# Fitting a nanobody to a helical face of a phage protein

The site on this phage protein mixes greasy leucines and methionines with charged side chains, basic toward one end and largely acidic toward the other. A binder must cover the nonpolar surface while leaving those charges either water or a polar partner.

Target sequence: MSNTETMTKTSFADYVATQDARNTIQLNIRKYCLMLCDALLMDIERQHPNSGYKFFIEEGRKYHKIVMTDCGGSNSVHAFVDKKTGEVFKPASWKAPAKIVRYNLLSIESREQCFERADWAGGYLYVR

Starting nanobody: QVQLQESGGGLVQPGGSLRLSCAASGDISRRSVVGWYRQAPGHQRELVAVKSSSGYRSYTESVKGRFTISRDNARKMVYLQMNSLKPEDTAVYYCNALILRRGGLPITFYEYWGQGTQVTVSS

Backbone model:
């Protein structure tokens, strides 16, 4: 079975070999979402010290929303993360992600790229 | 480099309580996500609890309502209060910290692990 480019969810063997990982996959995804929030905050603070901006998670049925609060208290959706798969999407609207997966937080390489490229303005979420 | 050291494990009867402590040798108060993992014999290590630097907490389902993660930034400590312990909670518990690289580009996290502390819940 060849699965080198597929998100490791299709390597169900990783899940099966770590039965307890199934019990904590959603917690791991939430952990990575919290790390993304911290990375985004660091990015804006480097560019705009004392900006007053905040990043937090708003949990929905299917997705975590990564929400940005500006200094005036207005909220916007920065990204969506699928709670079960770890797939990261840019927003299409307040309630819905765009369709194309940009990153996957359960894939080590993709997750590292996501954190390394994290950009408070969202540029890292665009496909050319 | 940050070193993490757990303490507070031991033998406890079902229904009992333990408080795990994790001492950090460096600054973990800013730009970090801390957590506790556990590993039972024959199982892979699983994430039990996580707390962001902004204060958000989350727990694996089997411990919700019984376990509480907290941190004391002034003392560089992370805690796991474990109440209503069950035999299923028997495991080695590990402290974990993911700390942002200061001021650098690209943005990266350094991950640190403690050595583990044994918790045994048995009559």
């Amino acid at each position: 079975m060849s699965n080198t480019e597929t998100m490791t969810k299709t390597s169900f063997a990783d899940y099966v070999a770590t039965q307890d990982a199934r019990n904590t996959i959603q917690l791991n995804i939430r952990k990575y979402c919290l790390m993304l929030c911290d990375a985004l905050l660091m990015d804006i603070e480097r560019q705009h010290p004392n900006s007053g901006y905040k990043f937090f998670i708003e949990e929905g049925r299917k997705y975590h929303k990564i929400v940005m609060t500006d200094c005036g208290g207005s909220n916007s959706v920065h990204a969506f993360v699928d709670k079960k798969t770890g797939e990261v999407f840019k927003p299409a609207s307040w309630k819905a992600p765009a369709k194309i997966v940009r990153y996957n937080l359960l894939s080590i390489e993709s997750r590292e790229q996501c954190f390394e490229r994290a950009d408070w303005a969202g540029g890292y979420l665009y496909v050319r | 480099q940050v070193q993490l050291q757990e303490s507070g494990g031991g033998l406890v009867q079902p229904g009992g309580s333990l408080r795990l402590s994790c001492a950090a040798s460096g600054d973990i108060s800013r730009r970090s996500v801390v957590g506790w993992y556990r590993q039972a014999p024959g199982h892979q290590r699983e994430l039990v609890a996580v707390k962001s630097s902004s204060g958000y907490r989350s727990y694996t389902e089997s411990v919700k309502g019984r376990f509480t993660i907290s941190r004391d930034n002034a003392r560089k400590m992370v805690y796991l209060q474990m109440n209503s312990l069950k035999p299923e909670d028997t495991a080695v518990y590990y402290c974990n910290a993911l700390i942002l690289r200061r001021g650098g580009l690209p943005i990266t996290f350094y991950e640190y692990w403690g050595q583990g502390t044994q918790v045994t819940v048995s009559s």

All structures and binding effects described here were computed, and none was measured. Numbering is sequential along each chain and follows no antibody scheme. Each swap was made in the nanobody, and each candidate was built on and compared with the best design so far.

## The CDR loops over the central helix

The first candidate carried L100F, at a CDR3 leucine that rested against the target's Asp38, Ala39 and Met42. The calculation disfavored it. No reliable pose emerged, but a rigid ring may have been too bulky so close to the helix.

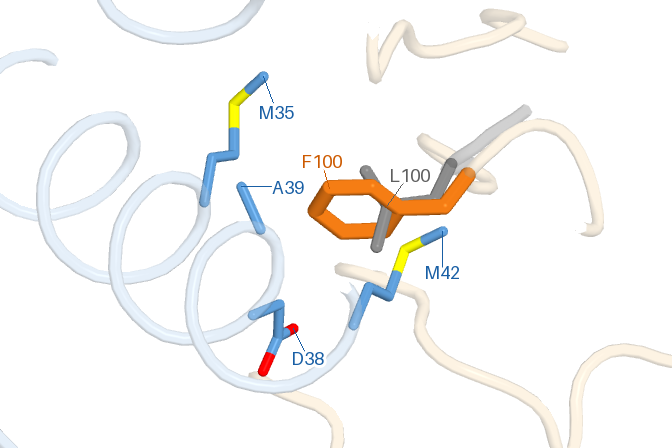
L100F, with the old side chain in gray, the new in orange, and target Met35, Asp38, Ala39 and Met42 in blue. In every panel, a dashed line is a polar contact in that particular model; the description keeps to bonds found in a majority of the models.

In CDR2, S52L replaced a serine lying against target Leu34. This was predicted to diminish binding. The leucine's placement was uncertain, though a larger, purely nonpolar group may have suited this spot poorly.

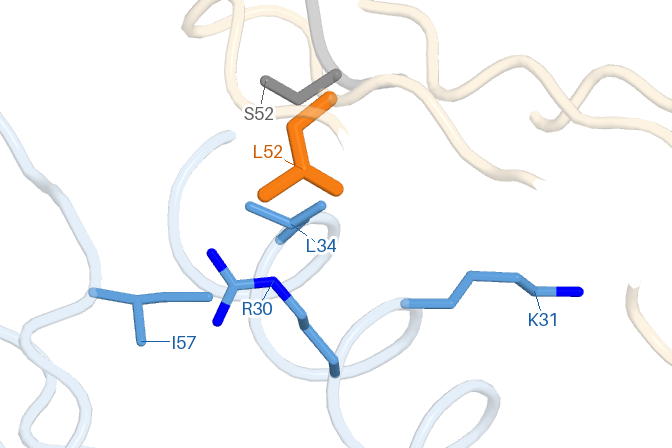
S52L laid onto the earlier pose, with target Arg30, Lys31 and Leu34.

The next candidate combined V33I, N96K and G104R. Val33 had contacted target Leu34 and Met35, while Asn96 and Gly104 had only grazed target Lys31 and Met42, respectively. The combination was disfavored. With no dependable model, the loss could not be traced to any one swap.

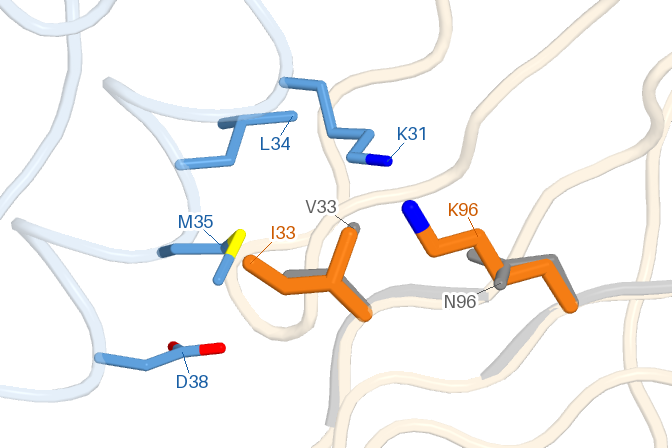
V33I and N96K overlaid on the earlier pose, with target Lys31, Leu34, Met35 and Asp38.

R102Y changed a CDR3 arginine that brushed target Met42. Predicted binding was essentially unchanged, and the swap was not kept. The tyrosine could not be placed with confidence, but the result was consistent with a peripheral position.

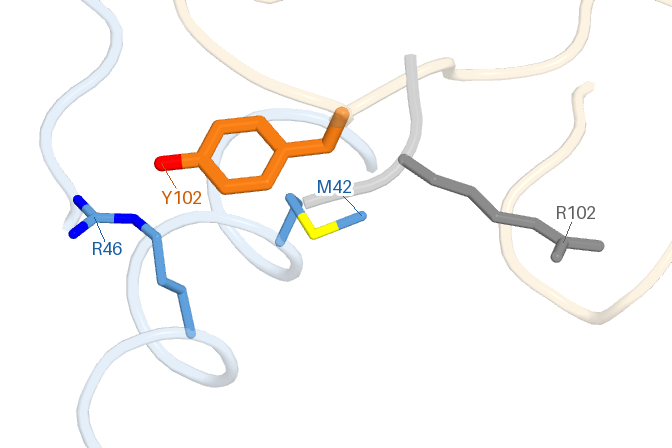
R102Y with target Met42 and Arg46.

S52P, Y59E and L100T came together. Ser52 had met target Leu34, Tyr59 had skimmed target Leu27, and Leu100 had covered target Asp38, Ala39 and Met42. The calculation disfavored the set. No trustworthy pose resulted; proline may have strained CDR2, or threonine may have given up nonpolar contact.

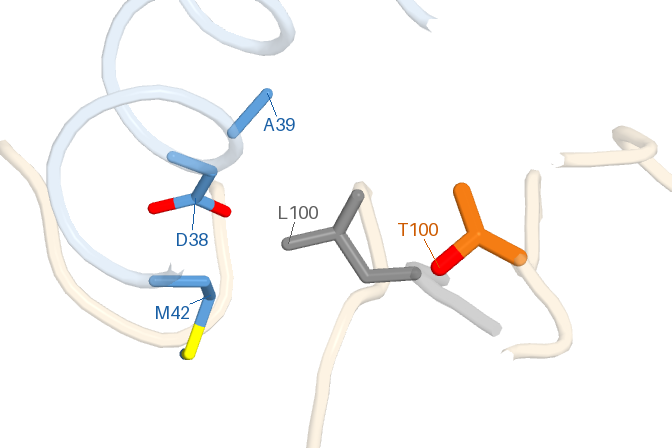
L100T with target Asp38, Ala39 and Met42.

## Around the target's Arg30 and Lys31

E111M removed a CDR3 glutamate just within reach of target Lys31. Binding was predicted to diminish. The new geometry was unresolved, but even a loosely placed acid might have helped by attracting the lysine.

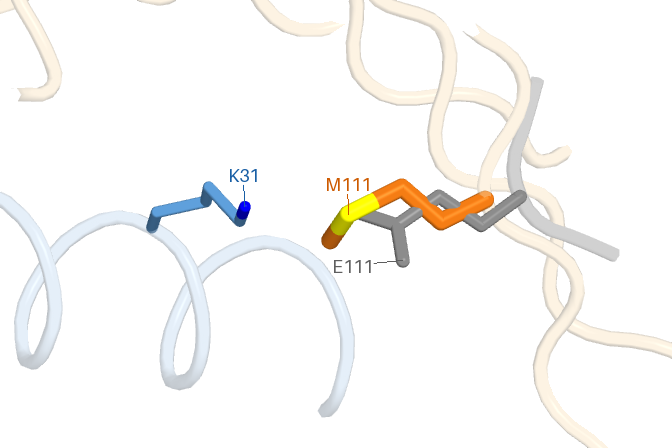
E111M laid onto the earlier pose, with target Lys31.

L98K altered a CDR3 leucine nestled against target Lys31 and Met35. This candidate was disfavored, so the starting nanobody remained the best design so far. Repulsion between the lysines was a plausible cause, although no firm pose supported it.

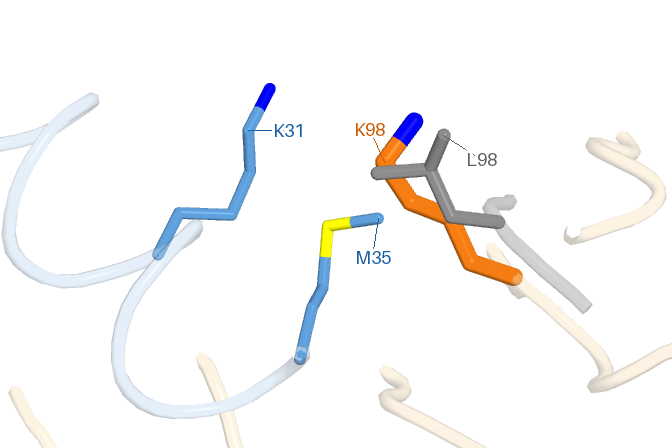
L98K with target Lys31 and Met35.

S58D replaced a CDR2 serine that touched target Arg30. The calculation favored the swap, and it was carried forward. Asp58 formed a salt bridge with Arg30 and also reached target Leu27. Giving the arginine an oppositely charged partner probably accounted for the gain.

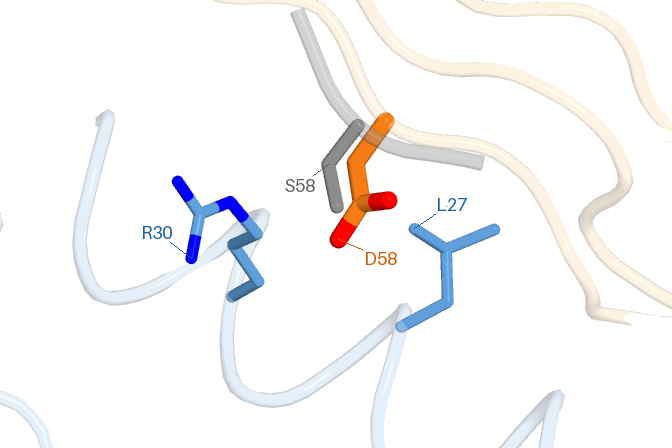
S58D with target Leu27 and Arg30.

## CDR3 near the target's Met35

L100F was then tried in the Asp58 design, where Leu100 lay against target Met35, Asp38 and Ala39. Again it was predicted to diminish binding. The pose was once more uncertain, but the repeat suggested a local problem with fitting the ring.

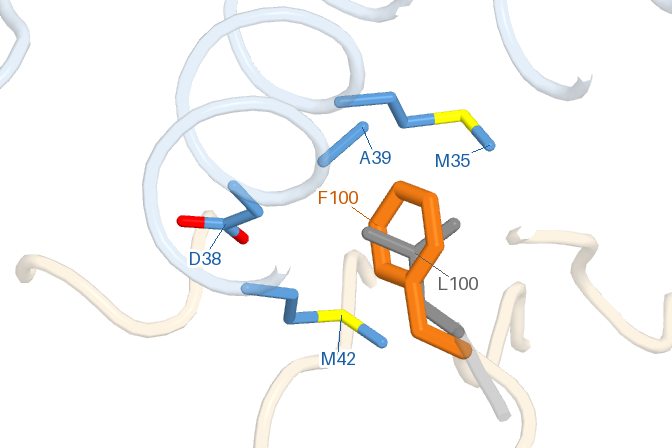
L100F with target Met35, Asp38, Ala39 and Met42.

L98N put a neutral amide in place of the leucine touching target Lys31 and Met35. It was predicted to boost binding greatly, and this candidate became the best design so far. Asn98 kept the Met35 contact and no longer pressed on Lys31. Those contacts did not explain so large a gain. Perhaps asparagine left the target lysine better hydrated than leucine had, without adding positive charge as Lys98 did.

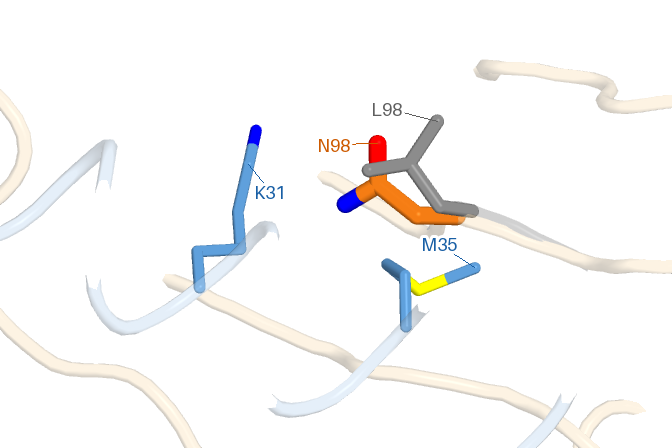
L98N with target Lys31 and Met35.

## CDR2 and CDR3 around the target's Asp38

Another candidate joined S52T, N98D and R102K. Ser52 had touched target Leu34, Asn98 had touched target Met35, and Arg102 had leaned on the similarly charged target Arg46. The calculation disfavored this trio.

Thr52 added a hydrogen bond to target Asp38, Asp98 made a salt bridge with target Lys31, and Lys102 grazed target Glu116. However, the pose shifted: the nanobody's Arg30 lost a salt bridge with target Glu45, and its Arg31 left target Asp38 and Leu41. Attractive local pairings may have been outweighed by losses elsewhere.

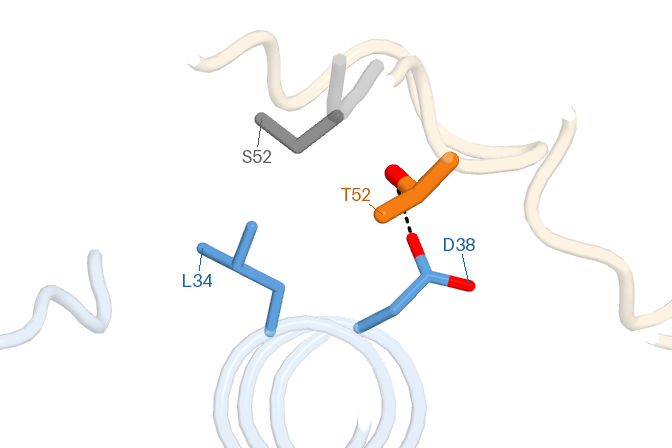
S52T with target Leu34 and Asp38.

D58W, Y59F and L100W were introduced at once. Asp58 had paired with target Arg30 and touched target Leu27, which Tyr59 just reached, while Leu100 had covered target Asp38, Ala39 and Met42. Binding was predicted to diminish sharply.

Trp58 lay against Arg30 without a salt bridge, Phe59 made no lasting contact, and Trp100 met target Met35, Ala39 and Phe115. The pose shifted, and the nanobody's Arg30 and Arg31 lost the same contacts as in the previous candidate. The missing charge pair and the added bulk could both have contributed.

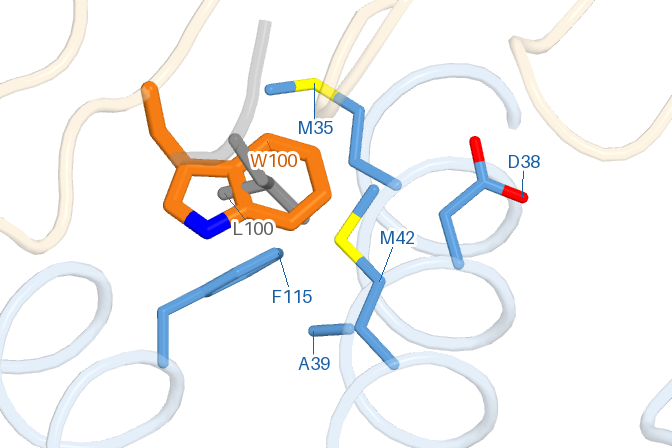
L100W with target Met35, Asp38, Ala39, Met42 and Phe115.

S52N, R57S and P106L followed. Ser52 had rested on target Leu34, whereas Arg57 and Pro106 had no persistent target contact in the best design so far. The calculation strongly favored this candidate, and all three swaps were kept.

Asn52 lay against target Leu34 and Asp38, hydrogen-bonding to the Leu34 backbone and to Asp38. Ser57 stayed clear of the target, and Leu106 only brushed target Glu116. The nanobody's Ser53 gained a backbone hydrogen bond to Asp38, and its Tyr56 met target Phe56. These gains apparently outweighed several costs, including a lost salt bridge from nanobody Arg30 to target Glu45 and the approach of nanobody Lys64 to target Arg30. This candidate alone could not show which swap mattered.

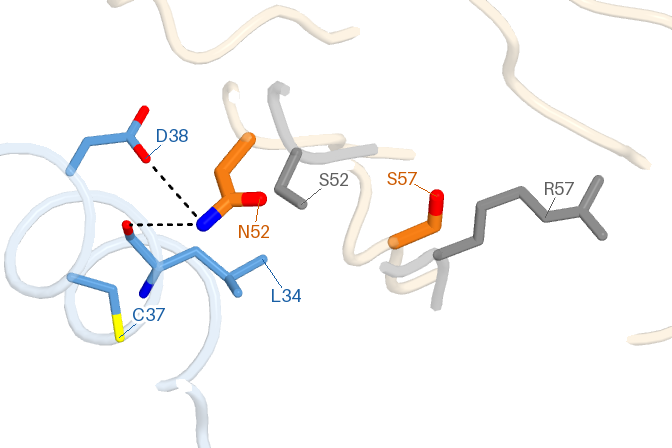
S52N and R57S with target Leu34, Cys37 and Asp38.

L100V shortened the leucine spanning target Asp38, Ala39 and Met42. The calculation was about indifferent, so leucine stayed. Val100 kept only the Met42 contact, but the nanobody's Ile107 and Phe109 now touched Ala39, possibly compensating for the smaller side chain.

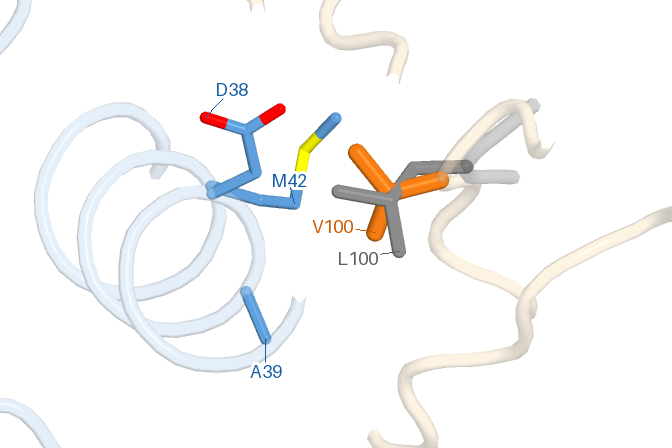
L100V with target Asp38, Ala39 and Met42.

N52S restored serine in place of the asparagine hydrogen-bonded to target Leu34 and Asp38. The reversal was predicted to diminish binding and was dropped. Ser52 merely touched Leu34, the neighboring Ser53 lost its hydrogen bonds to Asp38, and nanobody Tyr56 left target Phe56. This single swap isolated a contribution from Asn52, whose amide probably both bonded to the helix and positioned the rest of CDR2.

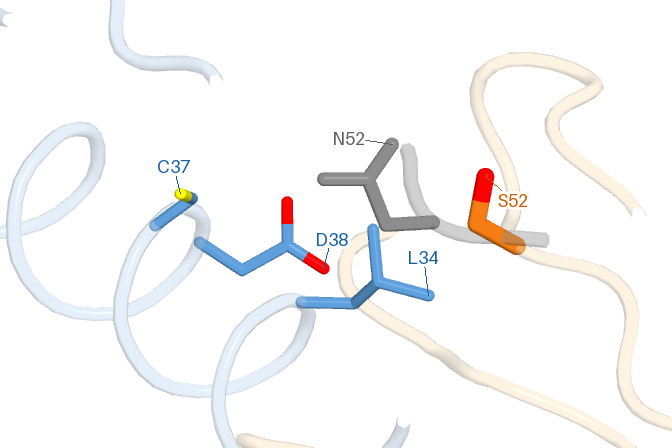
N52S with target Leu34, Cys37 and Asp38.

## The interface as a whole

The best design overall carried S52N, R57S, S58D, L98N and P106L, and the calculation strongly favored it over the start.

Final nanobody: QVQLQESGGGLVQPGGSLRLSCAASGDISRRSVVGWYRQAPGHQRELVAVKNSSGYSDYTESVKGRFTISRDNARKMVYLQMNSLKPEDTAVYYCNANILRRGGLLITFYEYWGQGTQVTVSS

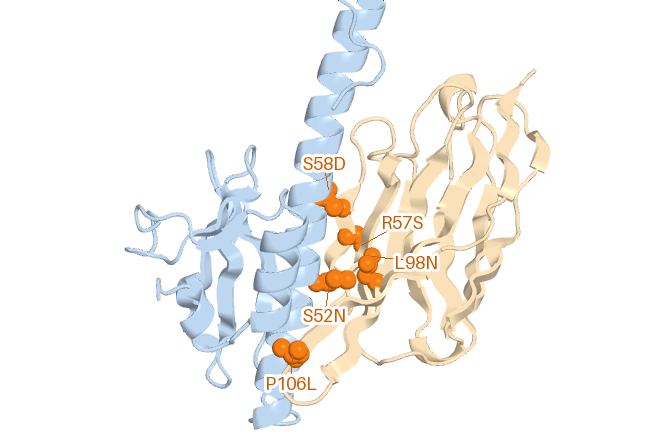
The final complex, with the target pale blue, the nanobody pale orange, and side chains that differ from the start as orange spheres.

In this confidently modelled interface, the predictions favored polar anchors in the nanobody's CDR2: an amide at 52, working with Ser53 at target Asp38, and an acid at 58 facing target Arg30. In CDR3 they favored a small neutral amide at 98 beside target Met35 and a modest aliphatic side chain, leucine or valine, at 100. Unchanged nanobody residues supplied further contacts, notably Arg31 with target Glu45, Tyr37 with target Lys31, and Phe109 with target Met35 and Phe115.

The predictions argued against aromatic bulk at nanobody position 100, leucine at 52, positive charge at 98, and trading the acid at 111 for methionine. Overall, they favored compact side chains matched to the helix's polar groups over added hydrophobic bulk.